The target was a homeodomain-like domain from Alteromonadales.

Target sequence: MEKLQTTDSRCLARRENNAQKRIRLLALAHFSEGHNRSEISNILKVSRTSINKWVSDFLERGLVGLEHKTSLVDLPP

Starting nanobody, numbered sequentially along the chain: QVQLVESGGRLVQTGGSLRLSCAASGDGVSTMILGWFRQAPGKEREFVAAINKNGDDTYYADSVAGRFTISRDNAKNTVALQMNSLKPEDTAIYYCAATPPSAFSRSDYYWGQGTQVTVSS

Here is the predicted structure of the unmutated complex.
Amino acid sequence: MEKLQTTDSRCLARRENNAQKRIRLLALAHFSEGHNRSEISNILKVSRTSINKWVSDFLERGLVGLEHKTSLVDLPP
Amino acid sequence: QVQLVESGGRLVQTGGSLRLSCAASGDGVSTMILGWFRQAPGKEREFVAAINKNGDDTYYADSVAGRFTISRDNAKNTVALQMNSLKPEDTAIYYCAATPPSAFSRSDYYWGQGTQVTVSS
């Protein structure tokens, strides 16, 4: 059986230049280590609401769920 | 090797309650997030609930929040889903899932074979 080949979220975070994506990967690293959302919020100084969303996205789709919500049209803000 | 076996699915009436159970076994399962997904006919498998490895944090889909409760017993490596106030739209095959900490996509999750829940009007 093929062993599960996954990328460590902490390693991905260290290589990520986008600060917003980096913090999301760090949140998942702490989550994978067993920290609850309150602990992650305190460690990273981000809201519990953000942690809830990022972890829920991961739970629903895996690490691919942290990709920017894709629009087929890149519109300026 | 992780194996997941669901039980408890059956026919219930609208407004009723049902408890699903999942026995998890295999190396590393105690370090994984355990959860439940469901798939209704003609729809994609959707997330229902998850519980972290320590059992002290839970996550729910909006459609079930306040009605469903997930719990786990790490001594027995089981996860349960208590479903209250059931609606016909809860009708689905319910799958137990174990998520390795660094899973890239849902294809990396371990899945049970599923248990059918049917909620009649």

All structures and binding changes described here were predicted by computer, and none was measured in the lab.

The first mutant carried Tyr59Lys, in the binder's CDR2, where the tyrosine had packed against the target's Phe31, Arg37, Val55 and Leu59. Given this substitution, predicted binding dropped, and the starting design remained the baseline, the design to beat. The mutant could not be placed on the target with confidence. A lysine probably suited this largely hydrophobic patch poorly, and would also have brought a positive charge close to Arg37.

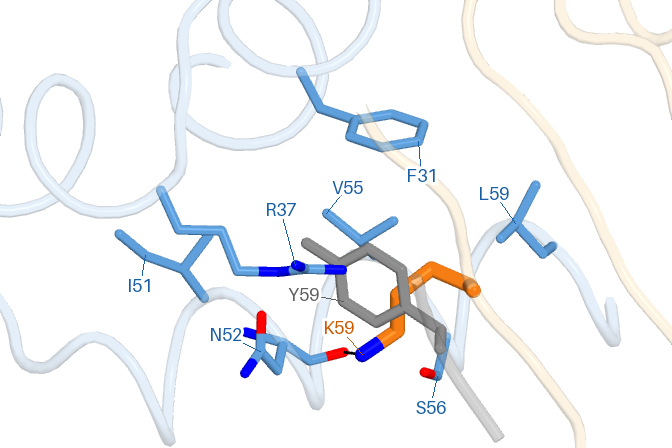
Tyr59Lys, with the old side chain in gray, the new one in orange and target residues, including Phe31, Arg37, Val55 and Leu59, in blue. Throughout, dashed lines are the polar contacts of just the one model drawn; only those that persist from model to model count as bonds in the text.

Met32Leu changed a CDR1 residue that had no steady contact with the target. When it was introduced, predicted binding improved, and this mutant became the baseline. The leucine made no steady contact either, but the backbone of the binder's Pro101 gained a hydrogen bond to the target's Ser9. The effect was presumably indirect, perhaps through the way the binder's loops sat.

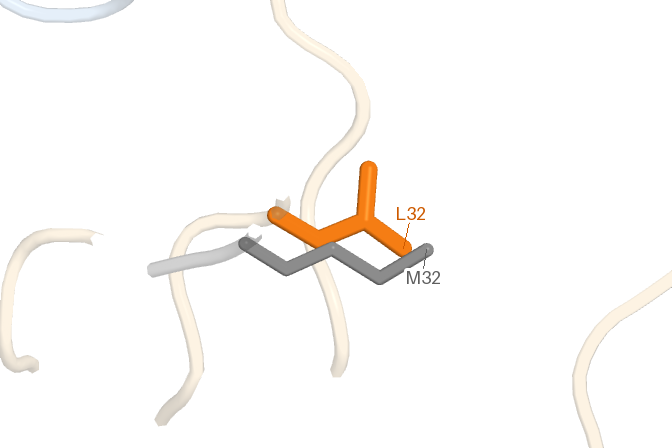
Met32Leu, with no target residue near enough to be drawn.

Next door in CDR1, Ile33Gln replaced a side chain that had packed against the target's Phe31 and Leu59. This binder was predicted to hold the target less tightly than the baseline. Glutamine kept Phe31 but lost Leu59, while the binder's Tyr59 left the target's Asn52 and the bond to Ser9 disappeared. A polar amide was probably a poor partner for two hydrophobic side chains.

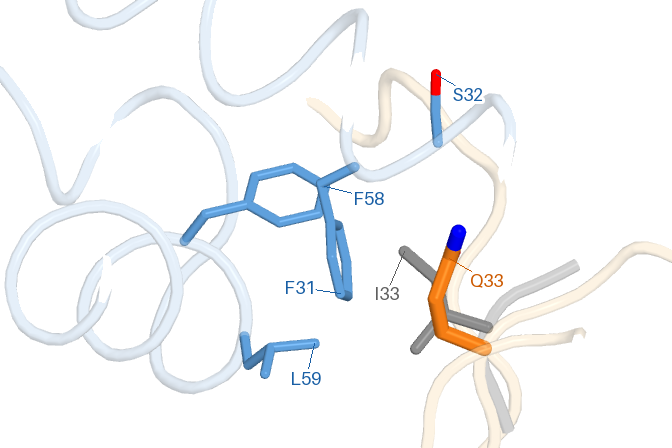
Ile33Gln beside the target's Phe31, Ser32, Phe58 and Leu59.

In CDR3, Phe104Leu altered a residue that had packed against the target's Met1 and Val64 and formed backbone-to-backbone hydrogen bonds with Leu63 and Val64. The mutant came out about level with the baseline in the prediction and was not kept. Leucine lost the packing but retained both backbone bonds, suggesting that the main chain mattered more here than the ring's packing.

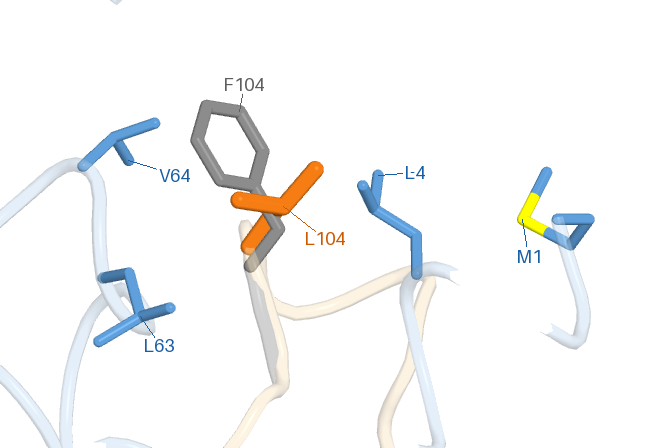
Phe104Leu with the target's Met1, Leu4, Leu63 and Val64.

Lys53Arg and Asp57Ile were made together in CDR2. The lysine had lain against the target's Glu33 and Gly34, while the aspartate had touched Asn36 and held Arg37 through a salt bridge and a hydrogen bond to its backbone. The complex was predicted to be far less stable, and no reliable binding arrangement emerged. Isoleucine could have formed neither of the aspartate's polar links, a plausible cause, although this mutant could not separate the two substitutions.

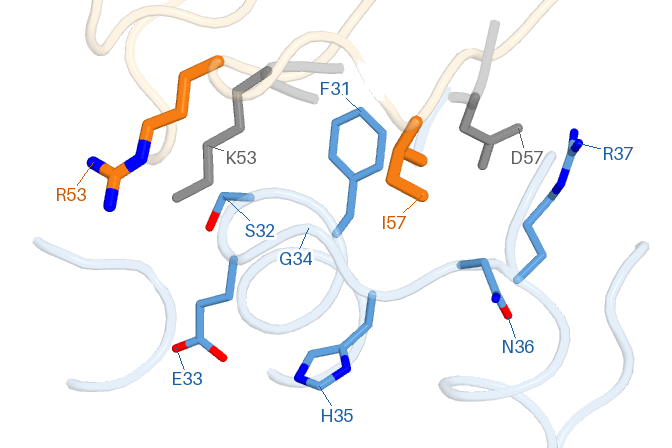
Lys53Arg and Asp57Ile along the target's Glu33, Gly34, Asn36 and Arg37.

Asp57Gln changed only the aspartate, the partner of the target's Asn36 and Arg37. Predicted binding fell sharply, again without a confident placement. Glutamine can form hydrogen bonds, but it is longer and uncharged, so polarity alone seemed insufficient. The target's Arg37 probably called for a short, negatively charged partner.

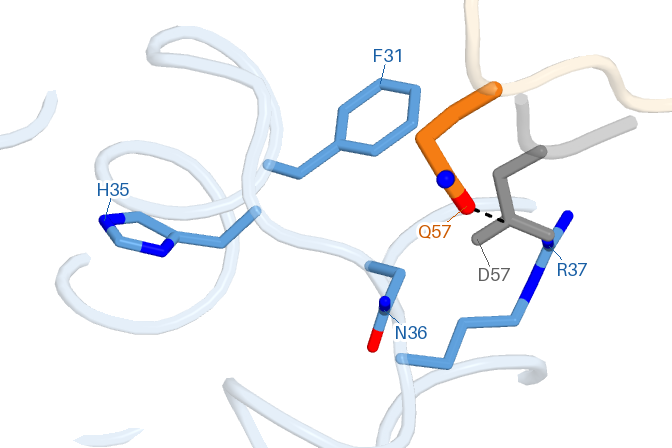
Asp57Gln near the target's Phe31, His35, Asn36 and Arg37.

Lys53Tyr replaced the CDR2 lysine that had rested on the target's Glu33 and Gly34. When it entered the baseline, predicted binding declined steeply, and the mutant found no dependable position on the target. The rigid ring may have fitted badly where a flexible chain had lain, and it removed a positive charge from beside the acidic Glu33.

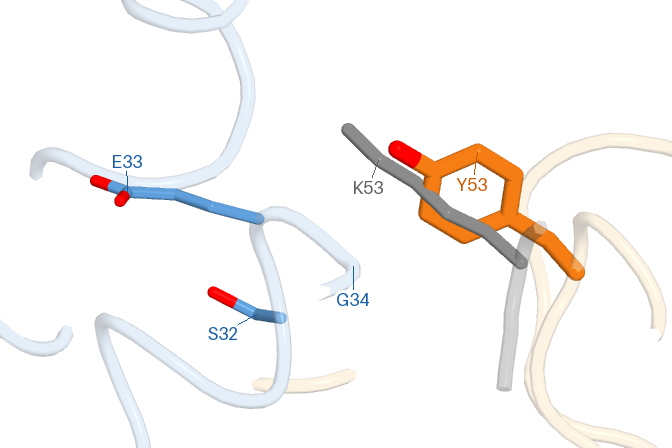
Lys53Tyr next to the target's Ser32, Glu33 and Gly34.

Tyr59Val in CDR2 was paired with Pro101Val in CDR3. The tyrosine had covered the target's Phe31, Arg37, Asn52, Val55 and Leu59, and the proline had touched Ser32 and bonded through its backbone to Ser9. This binder was expected to bind about as tightly as the baseline, which stayed in place. Val59 retained only the target's Phe31 and Leu59, and Val101 only Ser32. The binder's Ile33 reached Ser32, and its own Asn52 gained a hydrogen bond to the backbone of Phe31 and took over contact with Gly34 from Lys53 and Asn54. Compared with the earlier lysine, valine suggested that hydrophobic character mattered more than size at position 59, though the second substitution may have masked a cost.

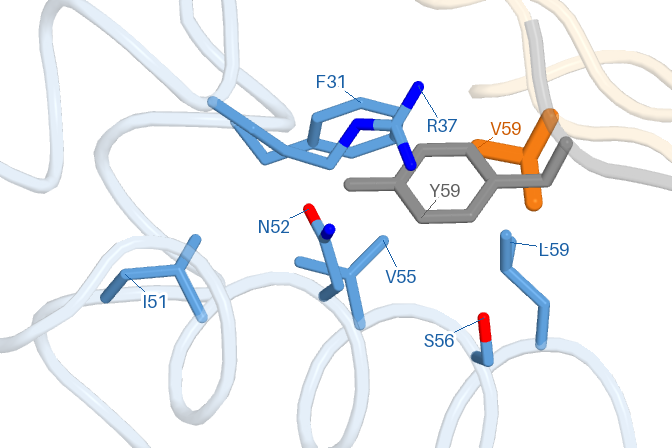
Tyr59Val among the target's Phe31, Arg37, Asn52, Val55 and Leu59.

Ile33Glu returned to the CDR1 isoleucine that had packed against the target's Phe31 and Leu59. In the prediction it finished behind the baseline. Glutamate still touched both residues, and although the bond to Ser9 was lost, the binder's Pro101 and Tyr109 picked up packing on the target's Gln5 and Leu59, respectively. Keeping contacts was evidently not enough, probably because holding a charge against a hydrophobic surface is costly.

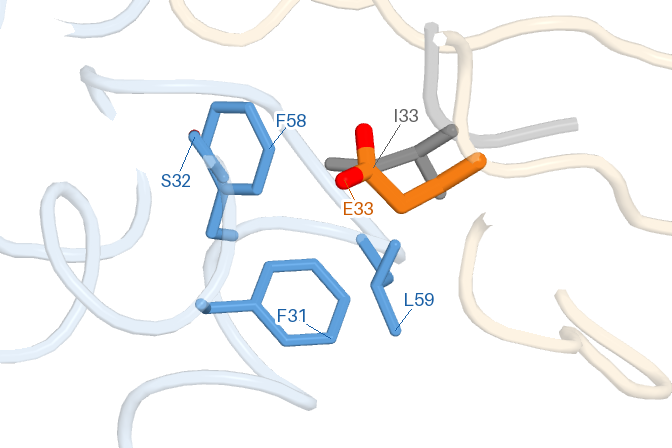
Ile33Glu facing the target's Phe31, Ser32, Phe58 and Leu59.

Tyr109Asn shortened a CDR3 residue that had packed on the target's Gly62 and hydrogen-bonded to the backbone of Phe58, Leu59 and Gly62. The modelled complex was less stable. Asparagine made no steady contact, and the binder's Tyr59, Pro101 and Phe104 lost their links to the target's Asn52, Ser9 and Val64, respectively. The tyrosine had probably carried its hydroxyl to backbone groups at the end of a target helix that asparagine was too short to reach.

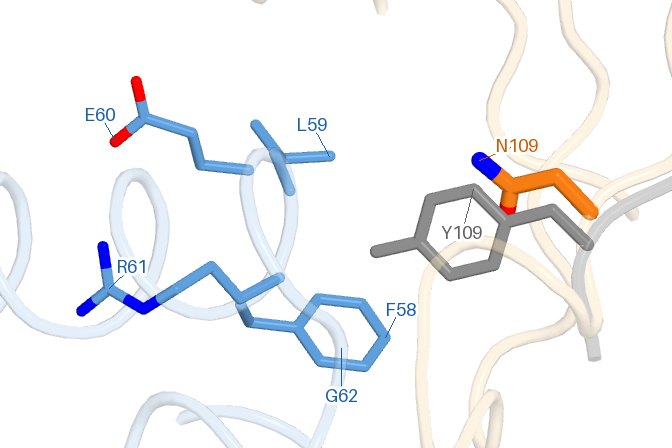
Tyr109Asn by the target's stretch from Phe58 to Gly62.

Asn54Leu replaced a CDR2 residue that had hydrogen-bonded to the backbone of the target's Gly34. With this substitution, computed binding dropped. Leucine merely packed against Gly34, the binder's Lys53 came away from Glu33 and Gly34, and the bond to Ser9 was lost. The exposed backbone of this target loop seemed to prefer a small polar neighbour.

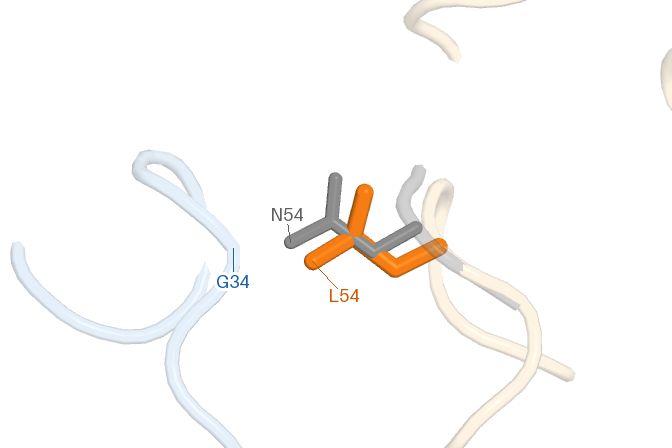
Asn54Leu alongside the target's Gly34.

Pro101Ala and Phe104Tyr were combined in CDR3. The proline had contacted the target's Ser9 and Ser32, and the phenylalanine had packed on Met1 and Val64 while pairing with the backbone of Leu63 and Val64. When both were introduced, predicted binding improved, and the double mutant became the baseline. Ala101 only grazed the target's Ser9, Ser32, Phe58 and Leu63. Tyr104 left Met1 but kept the backbone bonds and the Val64 packing, and it now packed against and hydrogen-bonded to Glu67. The added hydroxyl offered an attractive explanation, but alanine may also have let the loop settle differently, and neither substitution was tested alone.

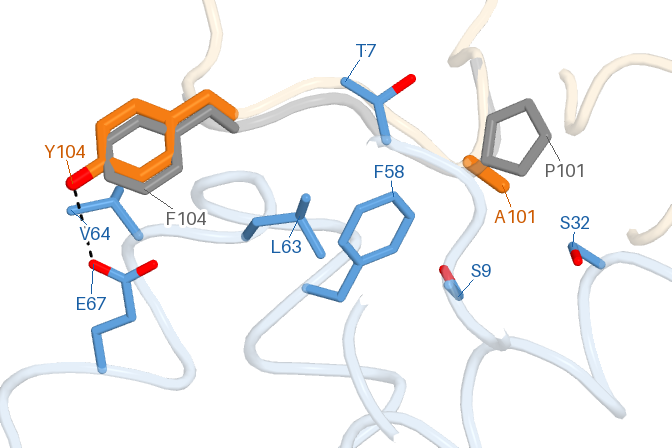
Pro101Ala and Phe104Tyr with target residues including Ser9, Ser32, Leu63, Val64 and Glu67.

Asp57Gly removed the CDR2 side chain that had packed on the target's Asn36 and Arg37 and formed the salt bridge and hydrogen bond with the latter. The mutant was predicted to bind less tightly than the new baseline. Glycine barely brushed the target's Phe31 and Asn36, and the binder's Tyr59 lost Arg37. New contacts, from the binder's Asn52 to the backbone of Phe31 and from Ala101 to Leu28, apparently did not make up for the missing charge pair.

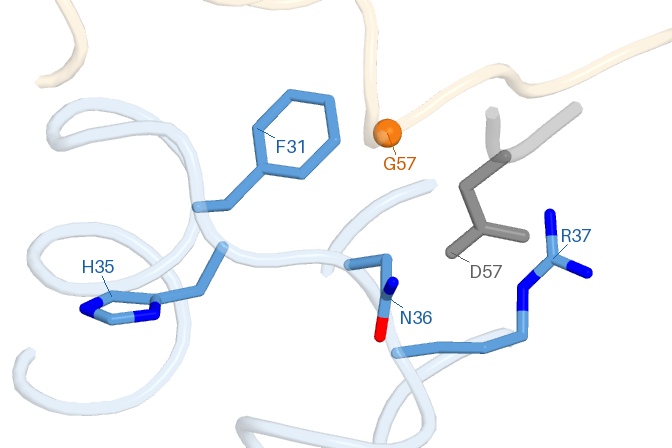
Asp57Gly near the target's Phe31, His35, Asn36 and Arg37.

Asp57Gln was then tried in this baseline, again replacing the aspartate that had gripped the target's Arg37 and touched Asn36. It came out far behind in the prediction, with no trustworthy placement, so the CDR3 changes had not made the aspartate dispensable. Since glycine had done less harm, a larger uncharged residue perhaps added a poor fit to the loss of the salt bridge.

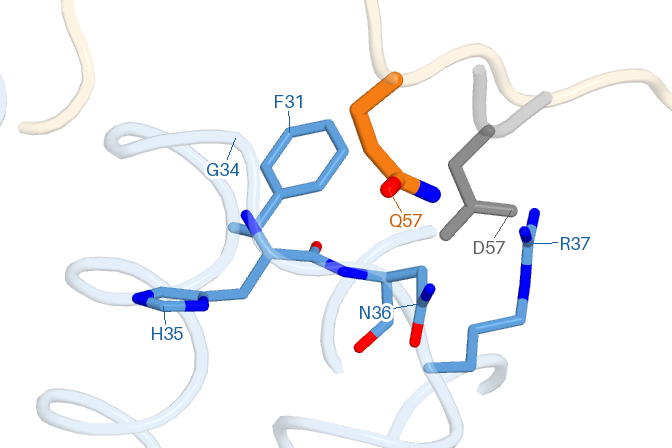
Asp57Gln with the target's Phe31 and its stretch from Gly34 to Arg37.

Arg106Leu changed a CDR3 residue that had hydrogen-bonded to the backbone of the target's Glu60 and packed against Arg61. The complex was predicted to be more stable, and this mutant became the baseline. Leucine gave up the hydrogen bond but still packed on Arg61, and the binder's Ala101 gained contact with the target's Leu28. Removing a positive charge from beside another arginine may have relieved repulsion, while leucine could still lie along the hydrocarbon part of that side chain.

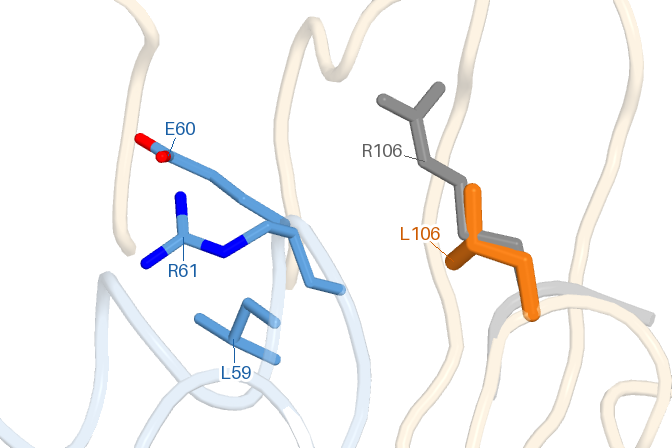
Arg106Leu beside the target's Leu59, Glu60 and Arg61.

Ile33Val trimmed one carbon from the CDR1 residue that by then packed on the target's Phe31 and Ser32. Given this substitution, predicted binding fell. Valine touched only Phe31. The binder's Lys53 gained Gly34, but its Asn52 lost a hydrogen bond to the backbone of His35, Tyr59 left the target's Asn52, and Ala101 left Leu28. Taken with glutamine and glutamate, this suggested that the position needed isoleucine's bulk as well as its hydrophobicity.

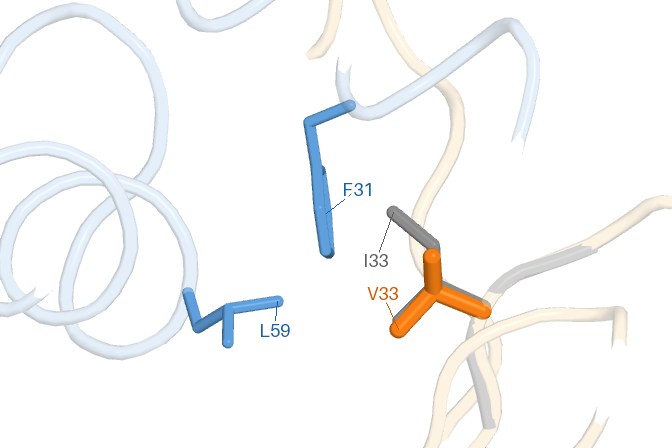
Ile33Val with the target's Phe31 and Leu59, the old binder laid onto the new pose.

Thr31Asn altered a CDR1 residue that had only skimmed the target's Ser32. When it was introduced, predicted binding declined. Asparagine skimmed Ser32 in the same way, so its own contacts did not explain the result. Elsewhere, the binder's Lys53 gained Gly34, while its Ile33, Asn52 and Ala101 lost the target's Ser32, His35 and Leu28, respectively, hinting at a small shift in how the binder sat.

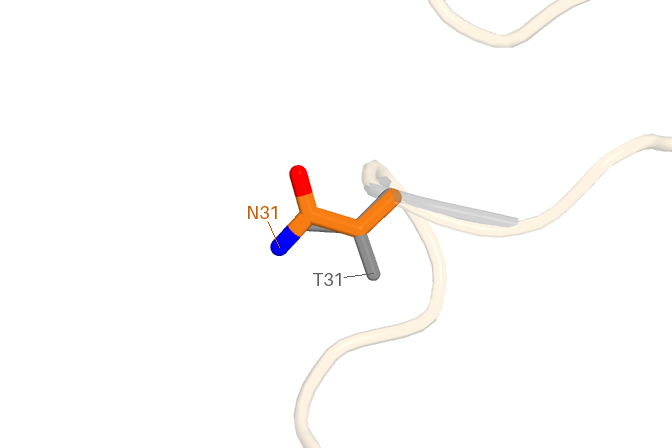
Thr31Asn, with the old binder laid onto the new pose and no target residue close enough to be drawn.

The best design overall carried Met32Leu, Pro101Ala, Phe104Tyr and Arg106Leu. It was predicted to bind far better than the starting nanobody, with a confidently modelled interface.

Final sequence: QVQLVESGGRLVQTGGSLRLSCAASGDGVSTLILGWFRQAPGKEREFVAAINKNGDDTYYADSVAGRFTISRDNAKNTVALQMNSLKPEDTAIYYCAATPASAYSLSDYYWGQGTQVTVSS

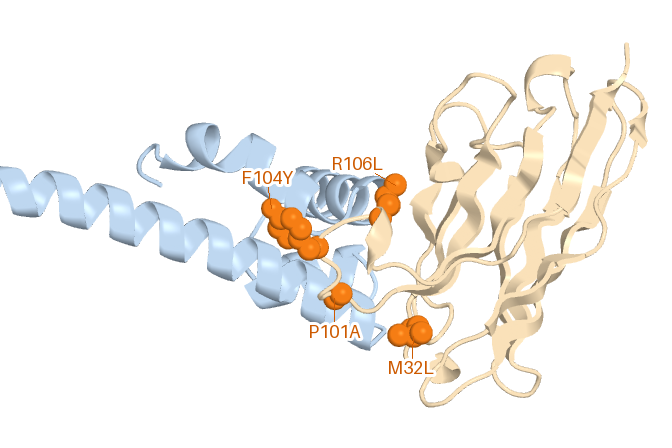
The whole final complex, with the target in pale blue, the binder in pale orange and the side chains that differ from the start as orange spheres.

The predictions favored a binder that covered the target's Phe31 and Leu59 with hydrophobic side chains and anchored itself around them with well-placed polar groups. Isoleucine was preferred at binder position 33 and a hydrophobic residue at 59, supported by the framework's Phe47 and CDR2's Ala50 on the target's Leu59. In CDR2, they favored aspartate at 57 for the target's Arg37, lysine at 53 beside Glu33 and asparagine at 54 beside Gly34. In CDR3, they favored tyrosine at 109 to reach the target's backbone, main-chain pairing of residues 103 and 104 with Leu63 and Val64, and leucine over arginine at 106, next to Arg61. Tyrosine at 104, reaching Glu67, was favored together with alanine at 101. Away from close contact, leucine was preferred at binder position 32 and threonine at 31.

The predictions weighed against charged or polar replacements on the hydrophobic patch, against shortening the binder's Ile33 or Tyr109, and against leucine at 54. They weighed most heavily against a tyrosine at 53 and against trading Asp57 for a larger, uncharged residue.